The target was a thioesterase superfamily protein from Gammaproteobacteria.

Target sequence: MKYYSRRVIKPEDLNPGQSLFGGRLLSWLDEEAGIFAACQMGSHQLVTRQIRDITFHRPGRQGEVIEFGLALTHTGRTAVTVRCEVRNKQSLAVLATVEAMVFVNLDANGRPSPHKLAPGRRANRVSTPDRKPGL

Starting antibody Fv, numbered sequentially along each chain: VH: DVQLQESGPSLVKPSQTLSLTCSVTGDSITDGYWSWIRKFPGNRLEYMGYVDDDGDTFYNPSLKSRISITRDTSKNQYYLDLNSVTTEDTATYYCANLDEDYWGQGTLVTVSA VL: DIVLTQSPATLSVTPGNSVSLSCRASQSISFLLHWYQQKSHESPRLLIKAAKTLESGIPSRFSGSGSGTDFTLSINSVETEDFGMYFCQQSIIAPYTFGGGTKLEIK

A model of the two together, with the target as the first chain:
Amino acid sequence: MKYYSRRVIKPEDLNPGQSLFGGRLLSWLDEEAGIFAACQMGSHQLVTRQIRDITFHRPGRQGEVIEFGLALTHTGRTAVTVRCEVRNKQSLAVLATVEAMVFVNLDANGRPSPHKLAPGRRANRVSTPDRKPGL
Amino acid sequence: DVQLQESGPSLVKPSQTLSLTCSVTGDSITDGYWSWIRKFPGNRLEYMGYVDDDGDTFYNPSLKSRISITRDTSKNQYYLDLNSVTTEDTATYYCANLDEDYWGQGTLVTVSA
Amino acid sequence: DIVLTQSPATLSVTPGNSVSLSCRASQSISFLLHWYQQKSHESPRLLIKAAKTLESGIPSRFSGSGSGTDFTLSINSVETEDFGMYFCQQSIIAPYTFGGGTKLEIK
Repeated sequence: MKYYSRRVIKPEDLNPGQSLFGGRLLSWLDEEAGIFAACQMGSHQLVTRQIRDITFHRPGRQGEVIEFGLALTHTGRTAVTVRCEVRNKQSLAVLATVEAMVFVNLDANGRPSPHKLAPGRRANRVSTPDRKPGL
Repeated sequence: DVQLQESGPSLVKPSQTLSLTCSVTGDSITDGYWSWIRKFPGNRLEYMGYVDDDGDTFYNPSLKSRISITRDTSKNQYYLDLNSVTTEDTATYYCANLDEDYWGQGTLVTVSA
Repeated sequence: DIVLTQSPATLSVTPGNSVSLSCRASQSISFLLHWYQQKSHESPRLLIKAAKTLESGIPSRFSGSGSGTDFTLSINSVETEDFGMYFCQQSIIAPYTFGGGTKLEIK
């Protein structure tokens, strides 16, 4: 699992209890995992089909730097499944995990379509530490 | 394929500094978290610390100021220095990247007079 | 630090029988527990990630379960290549910690 992107938790990201708003974190997760899945599938159009078992383990605080770990766990004909882990960069303390995010490749008519993921490869490794693959 | 290989002395005298090198091939140490882990006689494993992609470090508090982990990105190597060793530091030392499940083969270091 | 307590310390089994190994955490680590196998003169090998996810290339006779503080590694129909040391490891926060290990040996 590689950690592809980082964000600083800012005051606008907080809930009234002064911790990272769970909805904000989920929106970041869907965006990061979606971009990762698009790059893995060679997709120009995809949809999030399922998000399973998101758990918020620890609150995020203002000023913390968090990073998004992403890995493929399953490759179907039209879909891929991504495992996600969000952790503090300094302490490696895990803030949130998603067991499975399922993304479906779509054709120009919005129908499920075979993707172009190369067979026999694990999750792509990116040599550029602060960038997502193929974006 | 990624390979991690430990190198350094197999015997160190008490009060000296234990110095090890991890040589990494197939991946760049400028990406991810690169750790040292040791296994004592009796099979107890201890996570020692890491150097990350920015060159920042984390050290297990149990090792206090005795530990230093550094890197040389031009050689794709990272290093362990453990100061003021005693016989309790006798262990098999591994370099590892736990996020990727990369492990070196391990090197036994004996601390003995 | 989060203490992981493995039991039993040694488990003797006849090949073909099934076994279960226990790992208990001193505080909740959710499902962020991983199982490693280490054979003599080898490095640790990841078997199970995140309590229950079987790693690629690991035989299906291995399985994991549990969450929170109580975790189990199960081996159905133990084979001769399964003998060795088994360690659990938590990844919820650094420093990462390992259990004391369970030695699986032939009866």

All structures and binding effects were predicted by computation, not measured.

The antibody was altered by light-chain I92F, and its predicted grip on the target tightened. Ile92, in CDR-L3, had offered only a backbone hydrogen bond to target Val94. Phe92 kept that bond and laid its ring against target His57 and Val94, probably covering surface that isoleucine could not reach. The pose also shifted, and light-chain Phe31 gained contact with target Glu85. This mutant became the parent sequence.

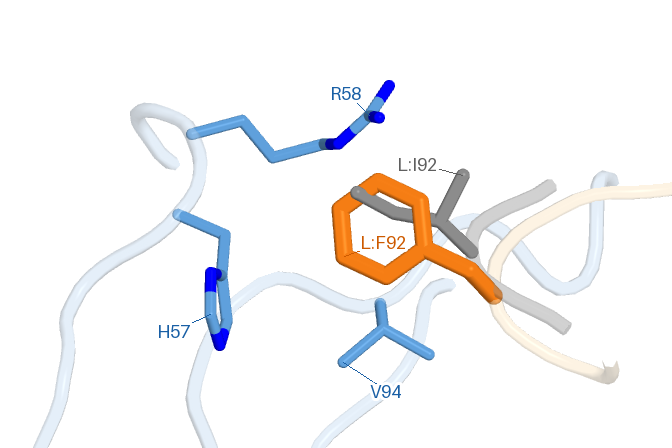
Light-chain I92F beside target His57, Arg58 and Val94, with the old side chain gray, the new one orange and target residues blue. Each close-up shows one of several predicted models, with close polar atoms joined by dashes; a bond that most other predictions lack is treated as absent in the text.

Predicted affinity after light-chain T53D was about the same. In CDR-L2, the hydrogen bond from Thr53 to target Arg83 became a salt bridge, and light-chain Phe92 picked up target Arg58. Aspartate costs more to strip of water, which may have cancelled the benefit of pairing the charges. The change was not kept.

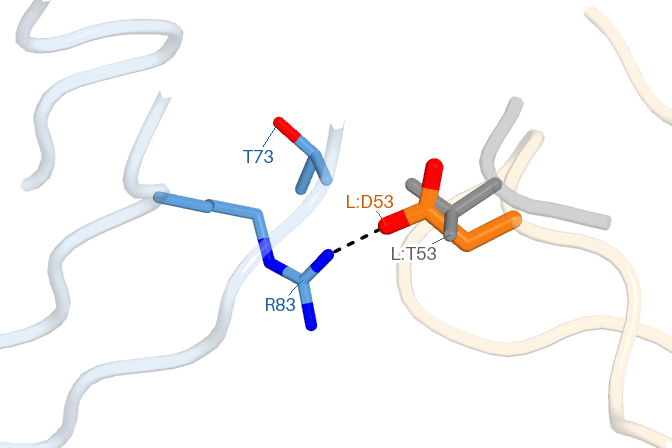
Light-chain T53D with target Thr73 and Arg83.

Once heavy-chain D31E+D99G and light-chain Y96L were introduced, the modelled interaction weakened sharply, and the mutant could not be placed reliably on the target. In the parent sequence, heavy-chain Asp31 had paired with target Lys2. Heavy-chain Asp99, in CDR-H3, had formed a salt bridge to target Arg87, lain against Tyr3 and made a backbone hydrogen bond with Met1, while light-chain Tyr96 had rested on target Leu92. Glutamate preserved the charge, so losing the Asp99 side chain or the Tyr96 ring seemed likelier causes, though neither was tested alone.

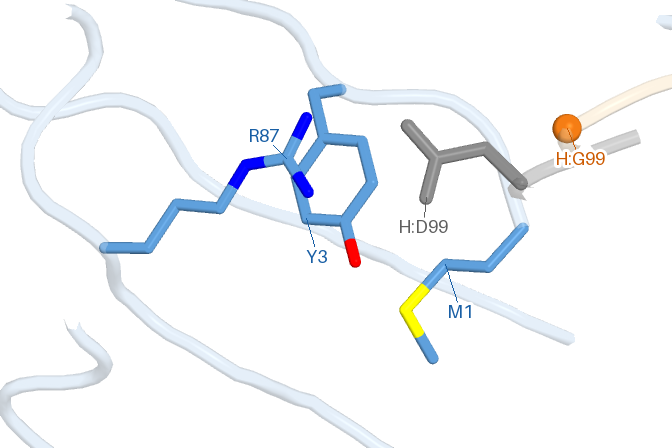
Heavy-chain D99G with target Met1, Tyr3 and Arg87.

With light-chain F31E+K52N+Y96M, computed binding fell far below that of the parent sequence, again without a dependable pose. Phe31, in CDR-L1, had spread across target Arg83, Glu85, Thr97, Val98 and Glu99, whereas light-chain Lys52 had only grazed Glu99. The mutant put an acid near those target glutamates and also removed the Tyr96 ring from target Leu92. Either could have mattered, and both discarded triple mutants had lacked that tyrosine.

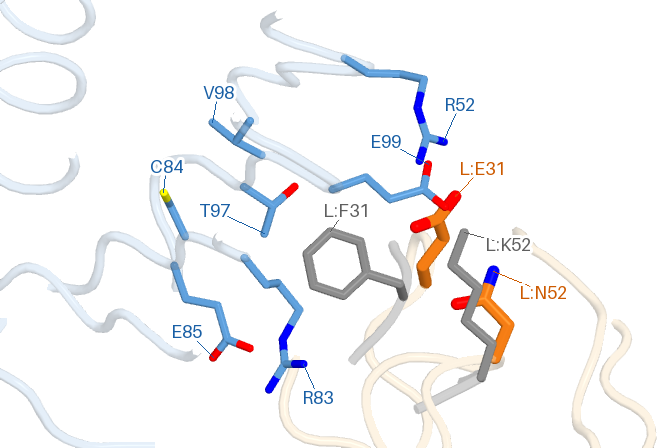
Light-chain F31E+K52N, overlaid on the parent pose, with target Arg52, Arg83, Cys84, Glu85, Thr97, Val98 and Glu99.

Light-chain I93T left the predicted grip much as it was. Both side chains lay against target Ala93, suggesting that a smaller, more polar branched residue was enough for this CDR-L3 contact. Ile93 stayed.

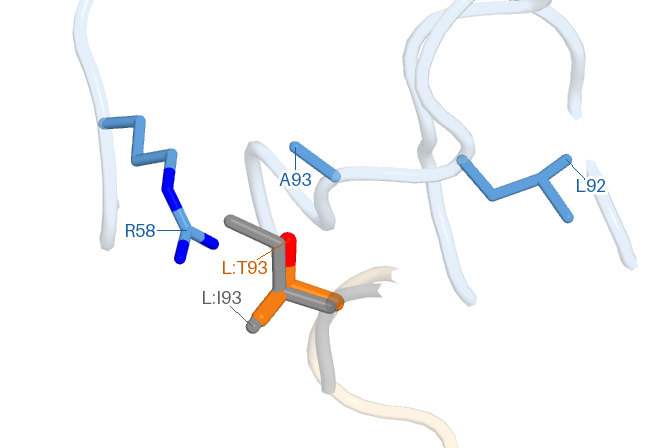
Light-chain I93T with target Arg58, Leu92 and Ala93.

Modelled affinity after heavy-chain Y50F improved. Tyr50, in CDR-H2, had touched target Leu92 and hydrogen-bonded to the backbone of Gln90. Phenylalanine gave up the bond but kept the hydrophobic contact, and light-chain Ala94 regained a backbone hydrogen bond to target Ser91 seen in the starting design. Removing the hydroxyl may have let this target loop settle more comfortably. The change was carried forward.

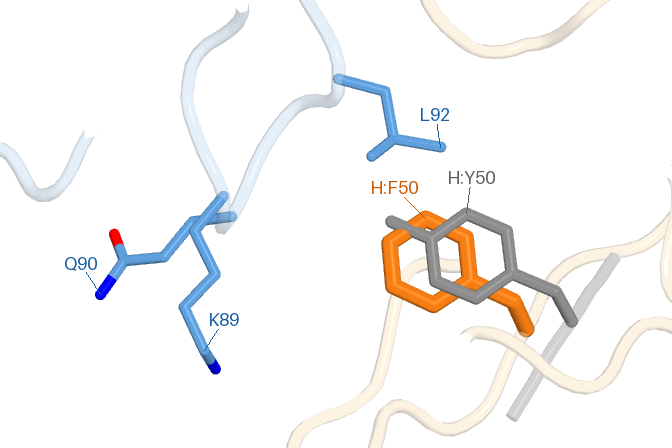
Heavy-chain Y50F with target Lys89, Gln90 and Leu92.

When heavy-chain D99M and light-chain E55Q+F92W were introduced, the predicted interaction became much weaker. Met99 held the backbone bond to target Met1 but lost Tyr3 and the Arg87 salt bridge. Light-chain Trp92 lay against target His57 and Arg58, with backbone bonds to Arg58 and Val94, and light-chain position 55 made no lasting contact in either form. Elsewhere, heavy-chain Tyr33 and Asp53 let go of target Lys89, while other heavy-chain acids engaged Lys2 and Arg6. Loss of Asp99 was a plausible cause, although the bulkier tryptophan could not be excluded. The mutant was dropped.

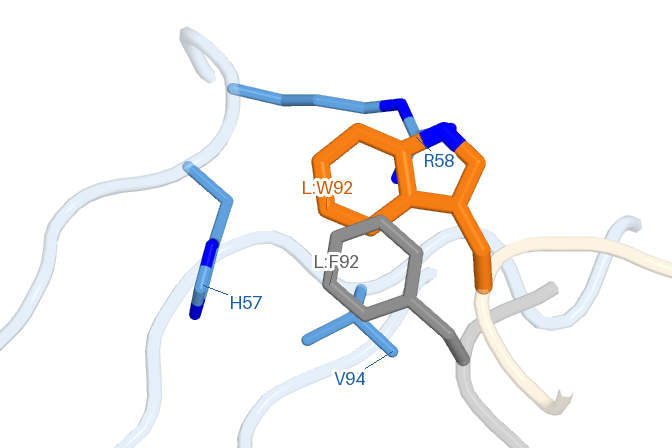
Light-chain F92W with target His57, Arg58 and Val94.

For heavy-chain D54Y+D56I with light-chain L54D, computed binding stayed level with the parent sequence. In CDR-H2, Tyr54 traded a salt bridge with target Lys89 for packing against it and a hydrogen bond to Arg6. Heavy-chain position 56 went from brushing target Lys89 to brushing Gln90, and light-chain position 54 remained out of steady contact. This edge of the interface appeared to accept different chemistries, but none of the changes was kept.

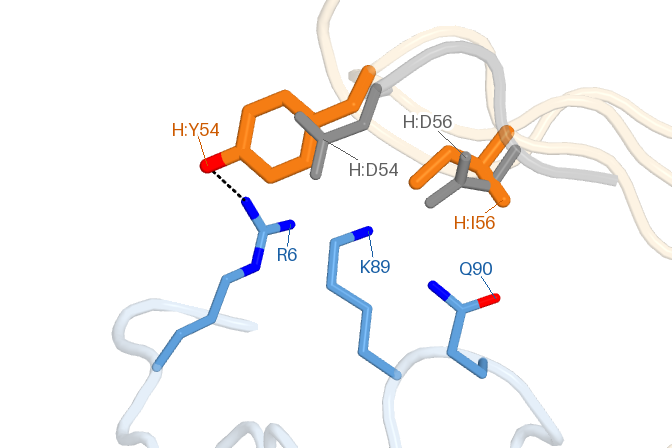
Heavy-chain D54Y+D56I with target Arg6, Lys89 and Gln90.

The antibody, now carrying heavy-chain Phe50, was again altered by light-chain I93T, and its modelled grip held about steady. Threonine still touched target Ala93 as isoleucine had, and the parent sequence was retained.

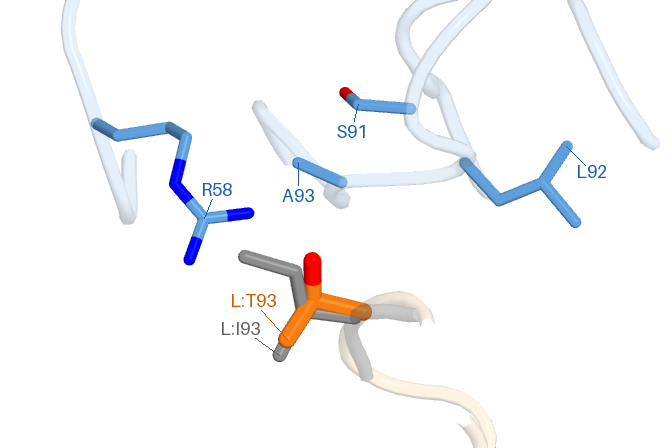
Light-chain I93T with target Arg58, Ser91, Leu92 and Ala93.

Predicted affinity after light-chain A94G was reduced. The backbone bond to target Ser91 survived and light-chain Tyr96 gained a hydrogen bond to target Arg87, but heavy-chain Asp99 lost its backbone bond to target Met1. Glycine may have loosened CDR-L3 in this setting, though the local contacts did not explain the decline. The mutant was set aside.

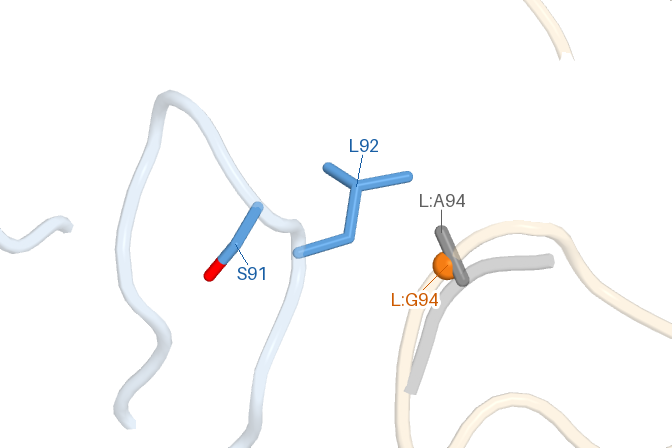
Light-chain A94G with target Ser91 and Leu92.

Once heavy-chain Y33K was introduced, the computed interaction persisted largely unaltered. Tyr33, in CDR-H1, had hydrogen-bonded to target Glu67 and the Lys89 backbone while touching Leu92. Lysine made a salt bridge to Glu67 and preserved the other contacts, but brought its positive charge close to target Arg6 and Arg87. Attraction and repulsion may have balanced, and the change was not adopted.

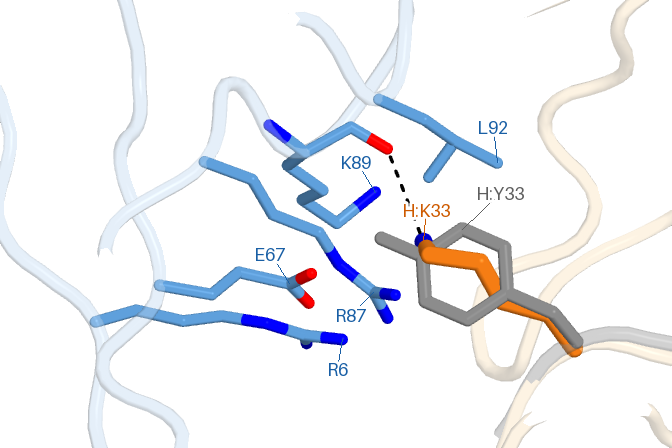
Heavy-chain Y33K with target Arg6, Glu67, Arg87, Lys89 and Leu92.

With heavy-chain Y33K+D52N and light-chain A94G, predicted binding improved over the parent sequence. Lys33 again paired with target Glu67 and remained near Arg87, but was no longer close to Arg6. Heavy-chain Asn52 exchanged a salt bridge with target Lys89 for packing against that residue and a hydrogen bond to its backbone. Light-chain Gly94 kept the bond to target Ser91, and light-chain Tyr96 bonded to target Arg87. Individually, Y33K had been neutral and A94G unfavorable, so either D52N supplied the gain or the changes worked together; D52N was never tried alone. All three entered the parent sequence.

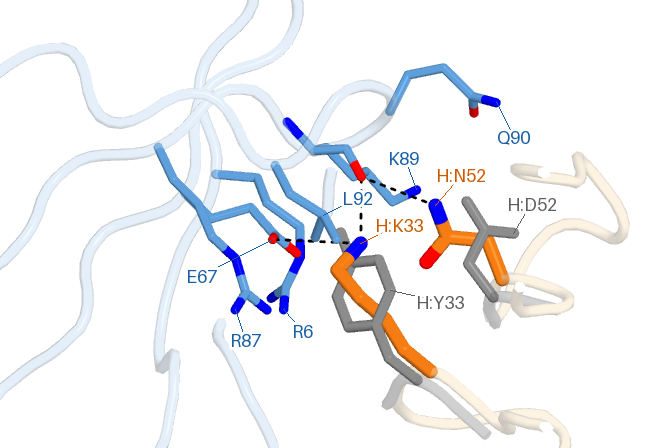
Heavy-chain Y33K+D52N with target Arg6, Glu67, Arg87, Lys89, Gln90 and Leu92.

Light-chain S91D greatly loosened the predicted grip and left no trustworthy pose. Ser91, in CDR-L3, had only skimmed target Leu92 and Val94, so lost contacts hardly explained the result. A carboxylate may have been poorly accommodated beside these hydrophobic residues. Serine was retained.

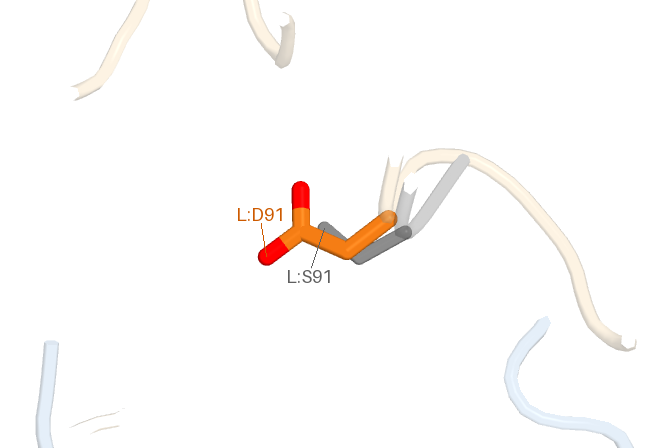
Light-chain S91D, with no target residue near enough to be drawn.

Modelled affinity after heavy-chain F50P was lower. Proline did not maintain the ring's contact with target Leu92. Heavy-chain Asn52 also lost its hold on target Lys89, and light-chain Phe31 lost Glu85. Besides leaving a gap, proline probably distorted the backbone leading into CDR-H2. Phe50 stayed.

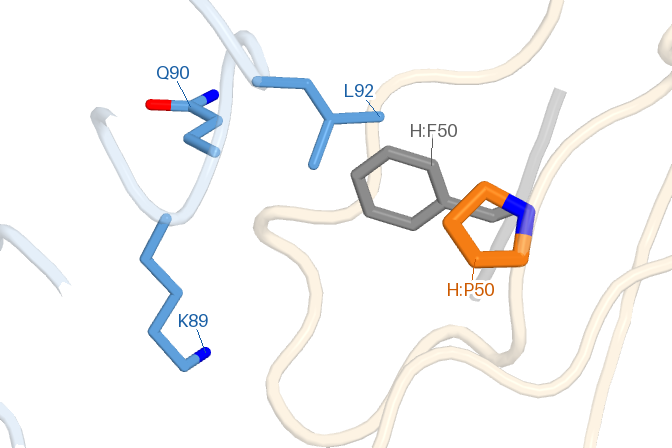
Heavy-chain F50P with target Lys89, Gln90 and Leu92.

When light-chain F31D+T53Q+S91Y was introduced, the computed interaction remained about as strong. Asp31 replaced the broad phenylalanine contact with a salt bridge to target Arg83, while Gln53 lost the hydrogen bond to Arg83 and only grazed target Leu72 and Thr73. Tyr91 packed against target Glu85 and hydrogen-bonded to it, perhaps offsetting those losses. Thus position 31 could take an acid and position 91 a large ring, at least in this combination. The mutant was not kept.

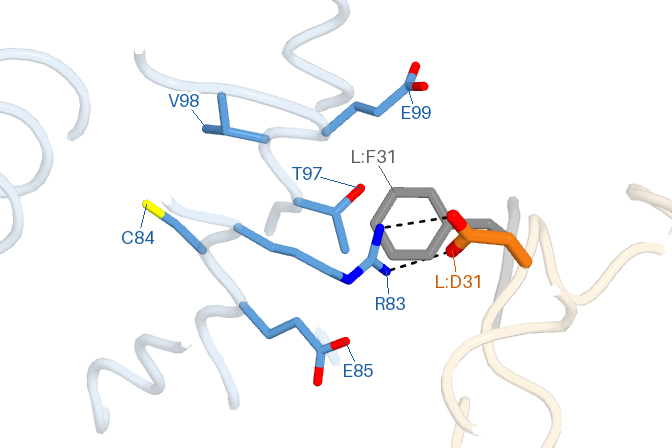
Light-chain F31D with target Arg83, Cys84, Glu85, Thr97, Val98 and Glu99.

The best design carried heavy-chain Y33K+Y50F+D52N and light-chain I92F+A94G. It was predicted to bind far better than the starting antibody, with a confidently modelled interface.

Final sequence: VH: DVQLQESGPSLVKPSQTLSLTCSVTGDSITDGKWSWIRKFPGNRLEYMGFVNDDGDTFYNPSLKSRISITRDTSKNQYYLDLNSVTTEDTATYYCANLDEDYWGQGTLVTVSA VL: DIVLTQSPATLSVTPGNSVSLSCRASQSISFLLHWYQQKSHESPRLLIKAAKTLESGIPSRFSGSGSGTDFTLSINSVETEDFGMYFCQQSFIGPYTFGGGTKLEIK

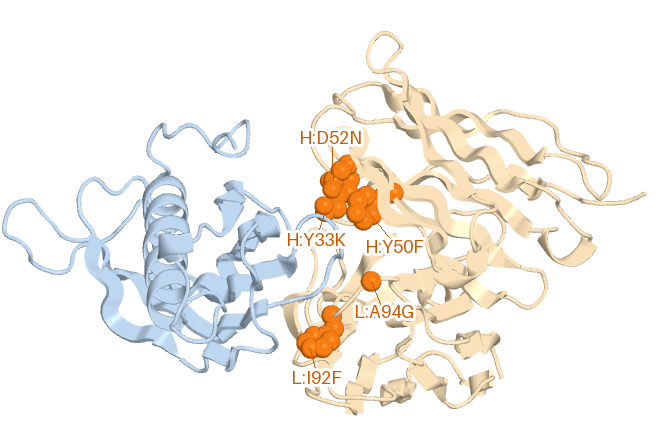
The final complex, with the target pale blue, the antibody pale orange and side chains that differ from the start as orange spheres.

Overall, the predictions favored phenylalanine at light-chain position 92, beside target His57, and at heavy-chain position 50, against target Leu92. These were the only changes that helped alone. The target stretch from Lys89 to Val94 was held by packing and by backbone hydrogen bonds from heavy-chain positions 33 and 52 and light-chain positions 92 and 94. Lysine facing target Glu67 was favored only together with heavy-chain Asn52 and light-chain Gly94.

Heavy-chain Asp99, paired with target Arg87, and light-chain Tyr96, on target Leu92, looked worth preserving: every mutant lacking either fared far worse, although each also carried other changes. Light-chain Phe31 covered the target strands around Glu85 and Thr97 but was replaceable in one combination. Light-chain positions 53 and 93 and heavy-chain positions 54 and 56 tolerated the substitutions tried, and a new salt bridge did not by itself bring a gain. The predictions argued against aspartate at light-chain position 91, proline at heavy-chain position 50, and glycine at light-chain position 94 without its accompanying changes.